Changing a minibinder against prefoldin subunit 4, one variant at a time

The target was prefoldin subunit 4 from Ascarididae, possibly a single domain of it, and its sequence was: MNASSPVLKPQVTAEDQELINRFARLHQKSTELSEKLHSRTTEVNNLIDASDELLLLDEEDTARIPFKIGSVFVMYDQESMEEKLDRMKKELNMEINAITETNDKLQSEMAELKSRLYAKFGDSINLETEKDD
The binder was a 75-residue minibinder, and its starting sequence was: MRMVIIIDKDNAELVVDDSVSDEAKRRGLRVVAKIFGLEEDDKEELAKAVIKGARIRIRRDGDVIVVDVEYPDEQ

This is the structural model for those sequences.
Amino acid sequence: MNASSPVLKPQVTAEDQELINRFARLHQKSTELSEKLHSRTTEVNNLIDASDELLLLDEEDTARIPFKIGSVFVMYDQESMEEKLDRMKKELNMEINAITETNDKLQSEMAELKSRLYAKFGDSINLETEKDD
Amino acid sequence: MRMVIIIDKDNAELVVDDSVSDEAKRRGLRVVAKIFGLEEDDKEELAKAVIKGARIRIRRDGDVIVVDVEYPDEQ
Repeated sequence: MNASSPVLKPQVTAEDQELINRFARLHQKSTELSEKLHSRTTEVNNLIDASDELLLLDEEDTARIPFKIGSVFVMYDQESMEEKLDRMKKELNMEINAITETNDKLQSEMAELKSRLYAKFGDSINLETEKDD
Repeated sequence: MRMVIIIDKDNAELVVDDSVSDEAKRRGLRVVAKIFGLEEDDKEELAKAVIKGARIRIRRDGDVIVVDVEYPDEQ
């Protein structure tokens, strides 16, 4: 029979494995929220660009003709369009704020888990997220 | 002179008649295209279509942007 080898590093307990698994789940969720945050931020920037383009339209070039399309009453009016774009921006900014708040909480818990696991296992584990700011 | 722009979160439609200047047609298309983040090459093609009298409908279907270009029928 082989002689036992020295044990040079801490054993991973079931409790430690649960913490590692939780870190992985939080990391995946944070990645998903970051992607969503990027998408919503891009949408807001697109709306800002569209608002700037809208300001360049001359009222003479657009029909201000009231008419009904199906059950929808629509007309181009720069003031009404600006209000609609502003509402869309506000709704997206509210969503961005909610995502940011949730992601900040996830990042705080991940940092705590990371600190505990690195204190016990040192360089035998890797919990770095890789993604830089 | 008439340009109709219909926008909500997931849909846009642009309808213009021939009395609208080509510059205004391009700008109206750019407003709608910027909202949905279309690429520059697509914006140019759609602007050409609008100038030729096409109706543009854009809808968001999940992660995909669907663009319909519809010319008035010659009869």

Prefoldin is a chaperone that holds unfolded proteins and passes them on for folding. Every structure and every outcome described here was computed; nothing was measured in the laboratory, so whether any of these designs binds is unknown.

The site lay mostly on target helices, with Leu57 in a loop. It mixed two kinds of surface. One was nonpolar, including Leu47, Ala50, Leu54, Leu56, Leu57, Met81, Leu85, Met88 and Leu92. The other was acidic, with Glu43, Asp49, Glu53, Asp61 and Glu95. Two basic residues, Arg40 and Lys84, sat among them.

The starting design met this site with its first strand and first helix. On the strand, Ile5 lay against target Tyr76 and Met81, and Ile7 against Met81 and Met88. On the helix, Arg27, Arg30 and Lys34 all formed modelled salt bridges with target Glu53, while Val31 and Ile35 covered nonpolar surface between them. Each variant below was built from the working design, meaning the best-scoring one so far.

The first variant carried Met3Ala + Ile5Leu + Lys9Asp, and it scored below the starting design. In that design, Met3 on strand 1 made only light contact with target Asp61, Thr62, Ala63 and Tyr76, Ile5 packed against Tyr76 and Met81, and Lys9, in a loop, had no lasting contact. The model could not place the variant reliably on the target, so there were no new contacts to compare. Losing Met3's bulk may have weakened the edge of the interface, but three substitutions came together and none can be blamed alone. The starting design remained the working design.

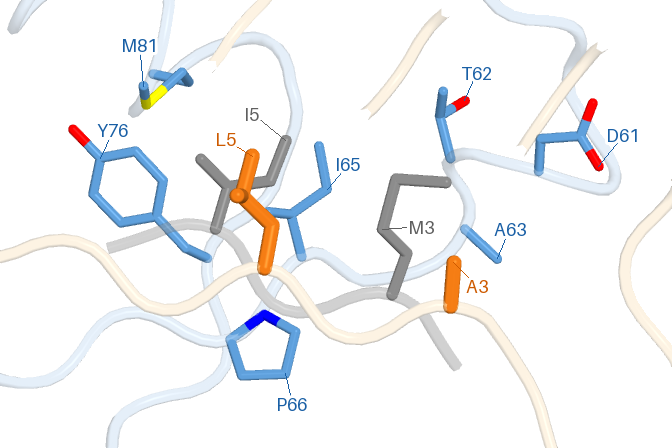
Met3Ala and Ile5Leu, with the old side chains in gray, the new ones in orange and target residues, including Asp61, Tyr76 and Met81, in blue. Here and below, any dashes link polar atoms that lie close in one sampled model; the discussion ignores those that don't recur across predictions.

Next came Arg2Glu + Ile7Met, which was also predicted to be deleterious. Arg2, in the loop before strand 1, had rested on target Ala63 and Phe67. Ile7 had packed on Met81 and Met88, while its backbone hydrogen-bonded to Lys84. The variant's placement was again uncertain. Arg2Glu reversed a charge near an acidic stretch of the target, which may have hurt, though the pair leaves the two effects tangled. The working design did not change.

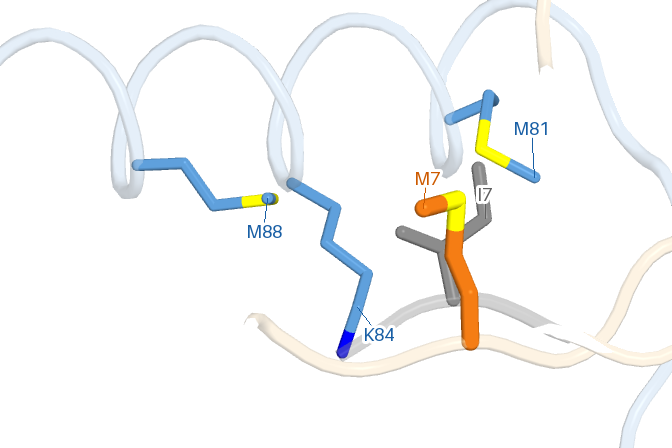
Ile7Met, laid onto the earlier design's pose, near target Met81, Lys84 and Met88.

Ile5Met was then tested by itself. It scored above the starting design and became the working design. Ile5 had touched both Tyr76 and Met81; Met5 kept only the packing on Met81. The count of neighbors therefore does not explain the gain. One inference is that methionine's long, flexible side chain suited the nonpolar surface around Met81 better than the branched isoleucine did.

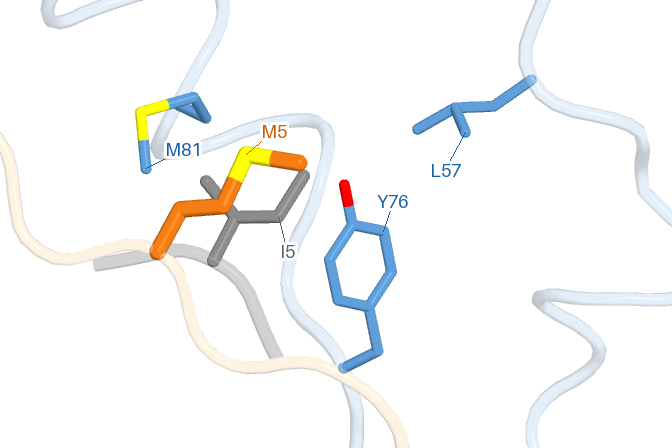
Ile5Met beside target Leu57, Tyr76 and Met81.

Arg27Asn, on helix 1, was predicted to be strongly deleterious. Arg27 had done two jobs at once: it formed a salt bridge with target Glu53 and packed on Leu56 and Leu57. With asparagine there, the model no longer gave a trustworthy placement. Asparagine is shorter and carries no charge, so it probably could do neither job. The design with Met5 was kept.

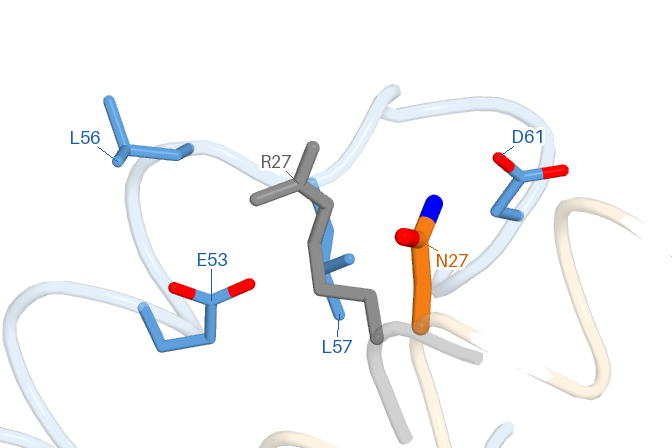
Arg27Asn near target Glu53, Leu56, Leu57 and Asp61.

Phe36Met, further along the same helix, scored below the working design. Phe36 had only brushed target Asn46, and the variant was not placed with confidence. So little contact does not account for the drop; the residue may matter more within the binder than at the interface, but that is a guess. Phe36 stayed.

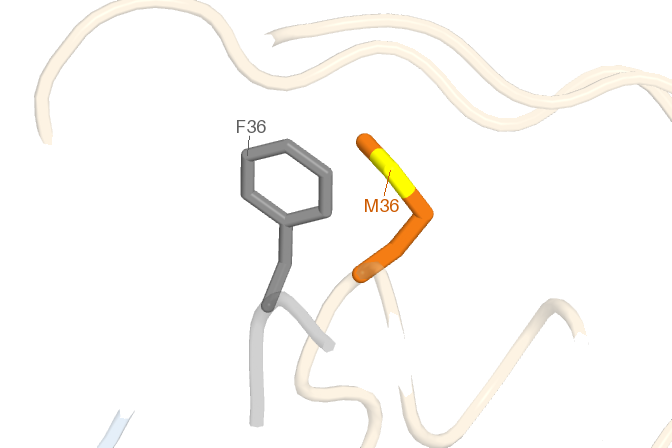
Phe36Met on the binder's first helix, with no target residue close enough to be drawn.

The variant Arg2Gln + Arg27Lys + Phe36Val scored far below the working design. Arg2 had made slight contact with target Glu60, Asp61 and Ala63, Phe36 had lightly met Asn46, and Arg27 had held its place between Glu53 and the two leucines. None of the replacements came with a reliable pose. Lysine keeps the positive charge of arginine, so if position 27 contributed to the loss, charge alone was not enough there. The three substitutions cannot be separated, and none was carried forward.

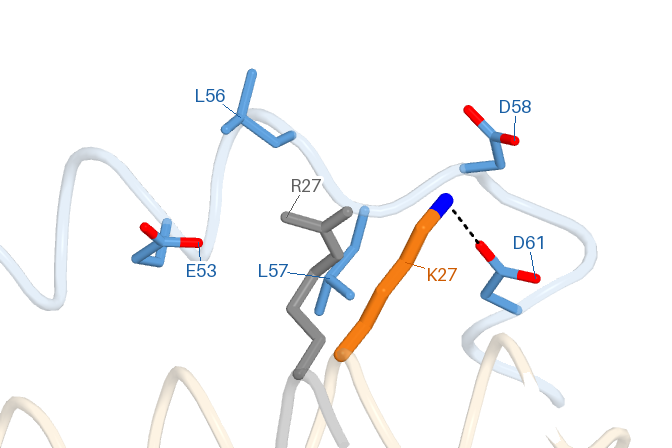
Arg27Lys near target Glu53, Leu56, Leu57, Asp58 and Asp61.

Met1Leu + Arg27Glu + Arg60Gln followed, and it too was predicted to be far worse than the working design. Met1 had lightly touched target Phe67, and Arg60, on strand 3, had been loosely near Glu43. Arg27 had again been paired with Glu53. The model lost confidence in the pose. Arg27Glu would set a negative charge where the target is already negative, a likely source of repulsion, although the other two substitutions may have added to the damage. The working design stood.

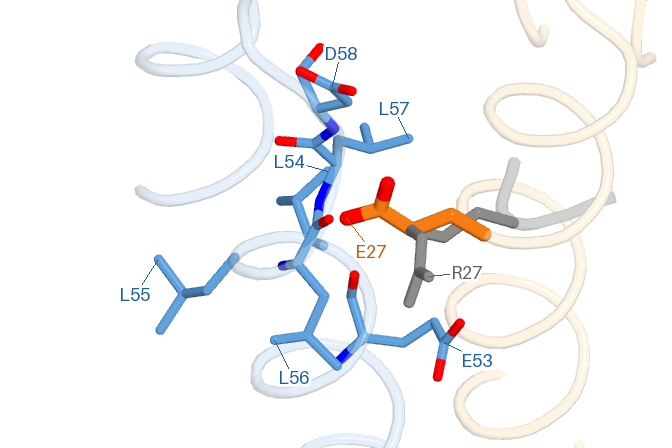
Arg27Glu, laid onto the earlier design's pose, near target Glu53, Leu56, Leu57 and Asp58.

In Met3Ile + Ile7Leu + Arg27His, two strand positions changed along with the helix arginine, and the result scored far below the working design. Met3 had no lasting target contact at this stage. Ile7 packed on Met81, with its backbone hydrogen-bonded to Lys84, and Arg27 made its usual contacts. No dependable placement came back. Histidine is shorter than arginine and often uncharged, so it may have been a poor partner for Glu53, but the test does not isolate it. All three original residues were retained.

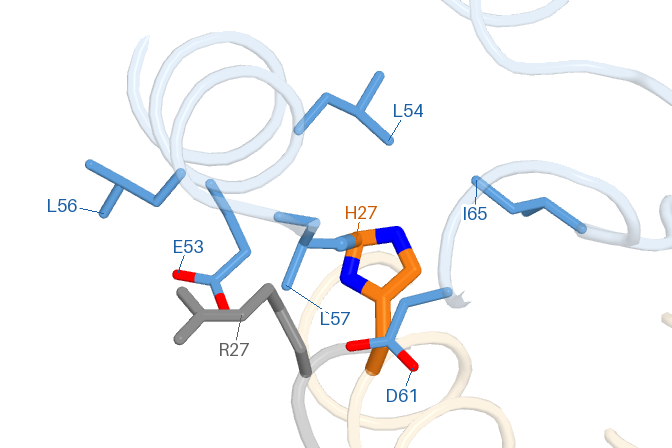
Arg27His near target Glu53, Leu54, Leu56, Leu57, Asp61 and Ile65.

Met3Phe + Lys34Arg was predicted to be strongly deleterious. Lys34, on helix 1, had packed on target Asp49, Ala50 and Glu53 and formed a salt bridge with Glu53, whereas Met3 had no steady partner. The variant's pose could not be trusted. Arginine keeps the charge, so loss of charge cannot be the reason; its bulkier end may have fitted less well, or the large aromatic ring at position 3 may have been the problem. Neither substitution was kept.

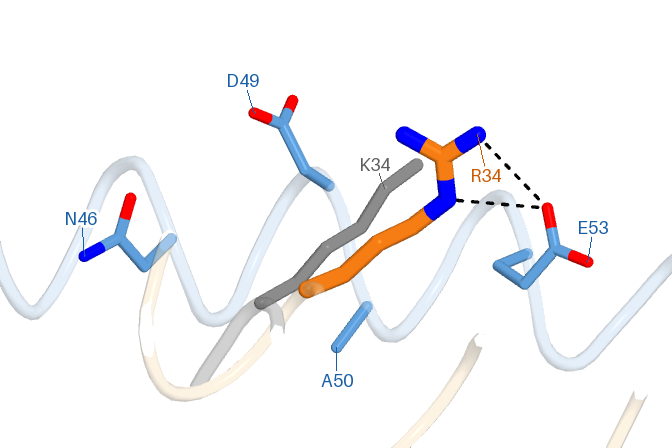
Lys34Arg near target Asn46, Asp49, Ala50 and Glu53.

Arg27Leu tested the helix position alone, and it scored far below the working design. Leucine might have been expected to suit target Leu56 and Leu57, yet the model found no reliable pose. The likely reason is that leucine cannot pair with Glu53, so its greasy character did not make up for the missing charge. Arg27 remained.

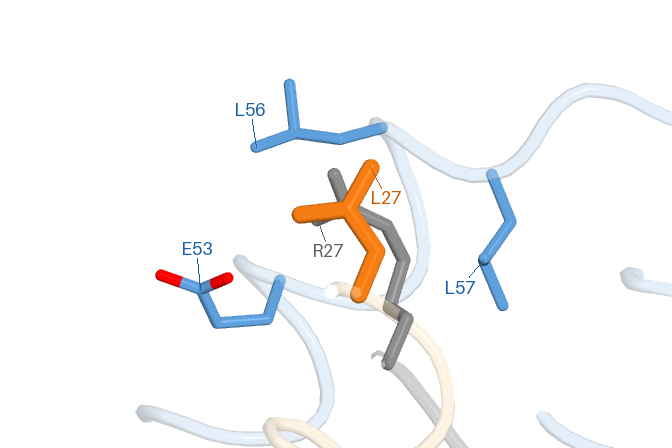
Arg27Leu near target Glu53, Leu56 and Leu57.

Met5Val + Ile35Leu altered one residue on the strand and one on the helix, and was predicted to be far worse than the working design. Met5 had packed on target Met81, and Ile35 on Leu47, Ala50 and Leu85. Placement became uncertain. Both replacements are nonpolar, so polarity does not explain the fall; valine's shorter reach toward Met81 may have contributed, but the effects cannot be divided. Met5 and Ile35 stayed.

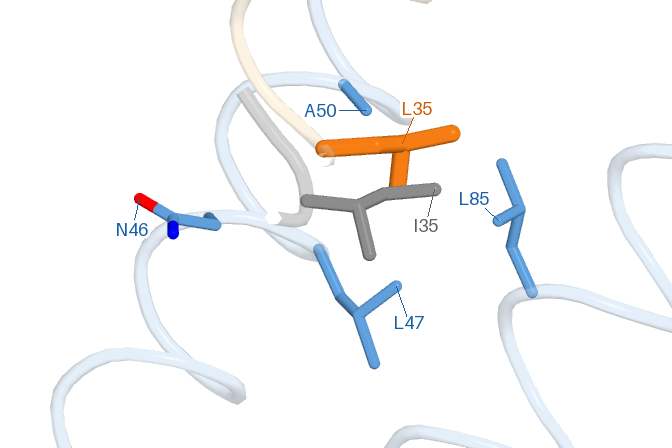
Ile35Leu near target Asn46, Leu47, Ala50 and Leu85.

Lys9Arg scored above the working design and replaced it. Lys9 had only grazed target Met88. Arg9 formed modelled salt bridges with Glu43 and Glu95 and packed on Leu92, and Arg60 on strand 3 now formed a salt bridge with Glu43 as well. Arg9 also lay near Arg40, a like charge that should count against it. The new pairing with two acidic residues probably outweighed that cost.

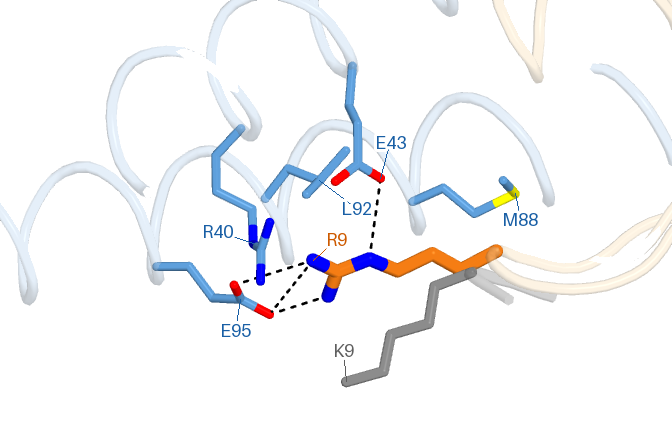
Lys9Arg near target Arg40, Glu43, Met88, Leu92 and Glu95.

Arg60Tyr was tried next, and it scored below the working design. Arg60 had held a salt bridge with target Glu43, while Tyr60 made no steady contact. Tyrosine normally carries no charge, so it could not replace that pairing. Arg60 was kept.

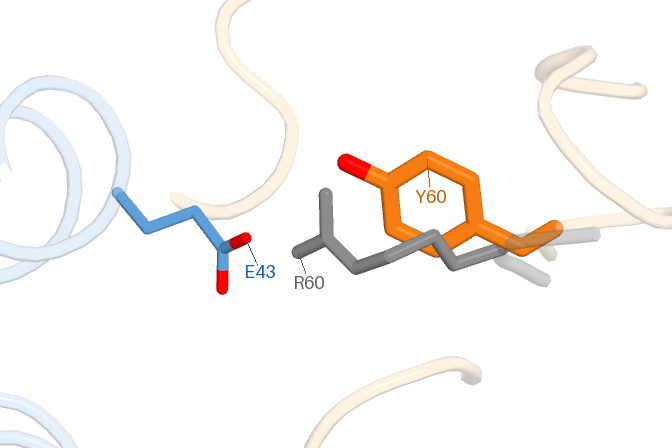
Arg60Tyr beside target Glu43.

Arg27Asp was predicted to be strongly deleterious. The salt bridge with target Glu53 and the packing on Leu56 and Leu57 were set against a short, negative side chain, and no confident placement resulted. Repulsion from Glu53 is the simplest inference. The working design was unchanged.

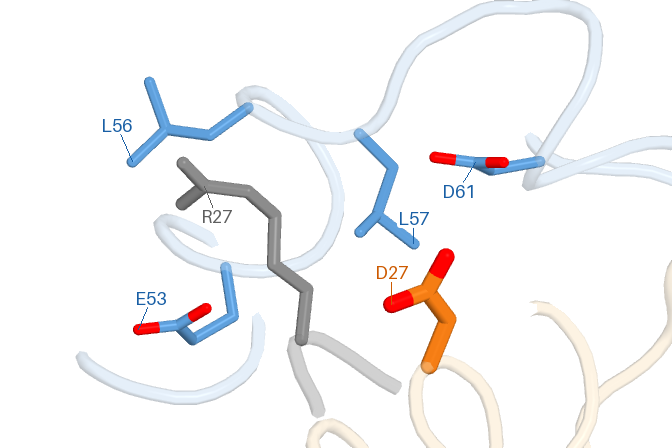
Arg27Asp near target Glu53, Leu56, Leu57 and Asp61.

Arg2Ser + Ile35Ala was predicted to be beneficial, and the pair was carried forward. The side chain of Arg2 had hydrogen-bonded to the backbone of target Glu60 and packed on Glu60, Asp61 and Ile65; that of Ser2 hydrogen-bonded to the backbone of Asp61 instead. Ile35 had packed on Leu47, Ala50 and Leu85, but Ala35 only skimmed Asn46, Leu47 and Ala50. Elsewhere, binder Asp8 gained a salt bridge with Lys84. Direct contact shrank at both changed positions, so the contacts do not clearly explain the gain, nor show which substitution brought it.

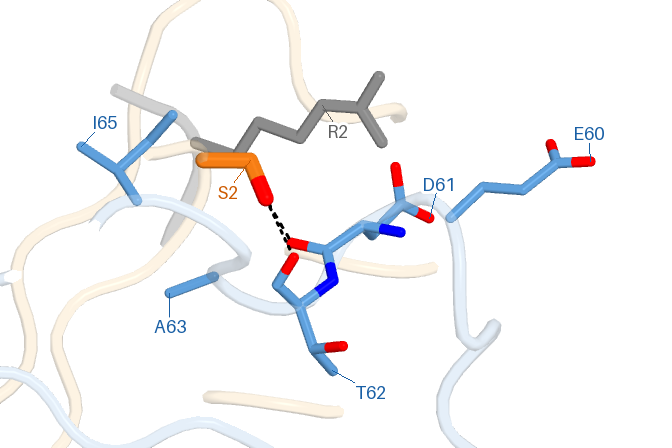
Arg2Ser near target Glu60, Asp61, Thr62, Ala63 and Ile65.

Met1Gln + Ile6Ser + Val67Thr replaced three nonpolar residues with polar ones. The variant scored above the working design and took its place. Met1 had lightly touched target Ala63 and Ile65, and Ile6 had lightly touched Val74 and Met81; their replacements had no steady contact. Val67, on strand 4, had none before or after. Met3's packing on Leu57 and Asp8's salt bridge with Lys84 also disappeared. The interface contacts do not explain this improvement, and the three substitutions cannot be ranked.

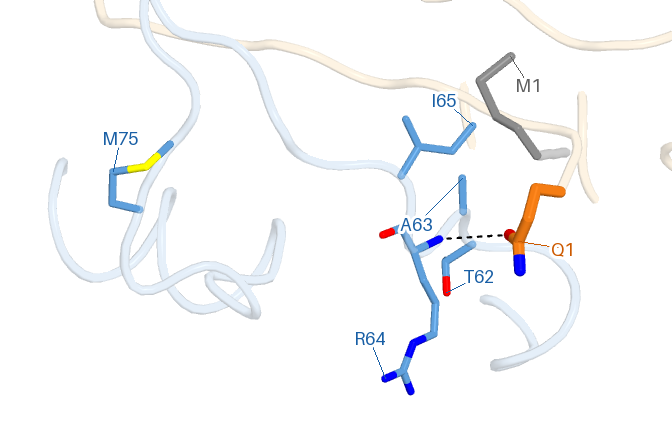
Met1Gln near target Thr62, Ala63, Arg64, Ile65 and Met75.

Arg9Asp returned to the loop position, and it scored below the working design. Arg9 had formed salt bridges with target Glu43 and Glu95 and packed on Arg40 and Leu92. Asp9 instead sat near Glu91, another negative charge, and Arg60 lost its contacts with Glu43. Met3 regained packing on Leu57, and the backbone of Ile7 a hydrogen bond to Lys84, but these evidently did not compensate. Like-charge repulsion and the lost salt bridges fit the result.

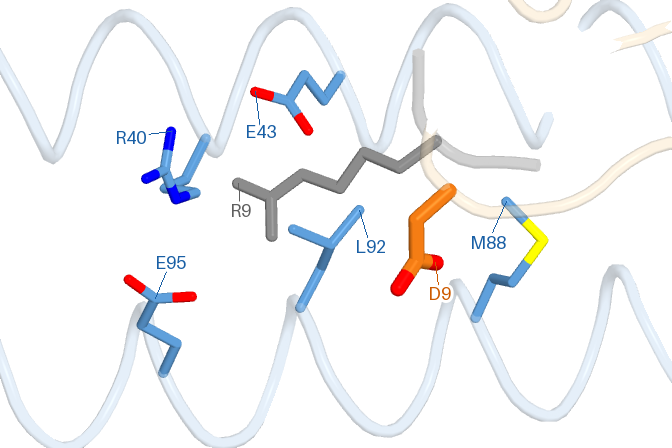
Arg9Asp near target Arg40, Glu43, Met88, Leu92 and Glu95.

The best design overall was therefore the one carrying Met1Gln + Arg2Ser + Ile5Met + Ile6Ser + Lys9Arg + Ile35Ala + Val67Thr: QSMVMSIDRDNAELVVDDSVSDEAKRRGLRVVAKAFGLEEDDKEELAKAVIKGARIRIRRDGDVIVTDVEYPDEQ

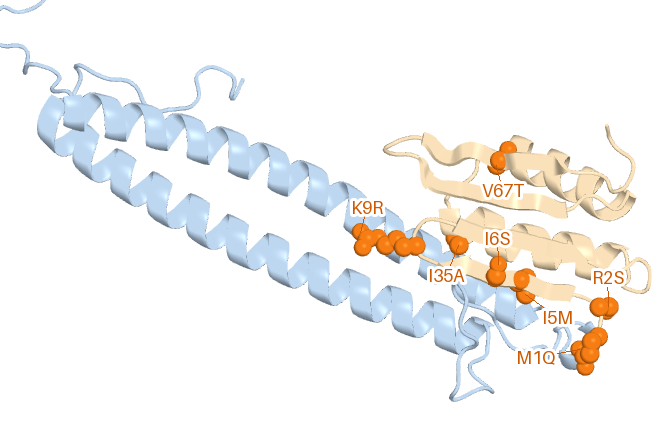
The whole final complex, with the target in pale blue, the binder in pale orange and the side chains that differ from the start as orange spheres.

It scored far above the starting design, and its interface was modelled with confidence. Met5 and Ile7 covered target Met81, with Ile7 reaching Leu85 and Met88. Arg27, Arg30 and Lys34 converged on Glu53, and Val31 packed on Glu53 and Leu54. Arg9 and Arg60 shared Glu43.

What the predictions favor, then, is a binder that matches this target's acidic helices with positive charge and its nonpolar patches with fitted, nonpolar side chains. Position 27 gave the clearest lesson. It needs arginine, which can pair with Glu53 and pack on Leu56 and Leu57; asparagine, leucine and aspartate each failed badly alone, and lysine, glutamate and histidine failed in combinations. Position 9 also favors arginine, near Glu43 and Glu95, and aspartate should be avoided there. Arginine at 60 supports the same acidic patch, and tyrosine does not replace it. Lysine at 34 looks worth keeping, though arginine was tested only alongside another change.

On the strand, methionine at 5 suits the surface around Met81, while leucine and valine appeared only in losing combinations. Isoleucine at 7 is best left alone, with the same caution. Phenylalanine at 36 should also stay, since methionine alone scored lower, even though the contacts do not say why. Finally, more contact was not always better: serine at 2 with alanine at 35, and later the polar residues at 1, 6 and 67, came with predicted gains despite touching the target less. Those gains belong to the groups, not to any single substitution.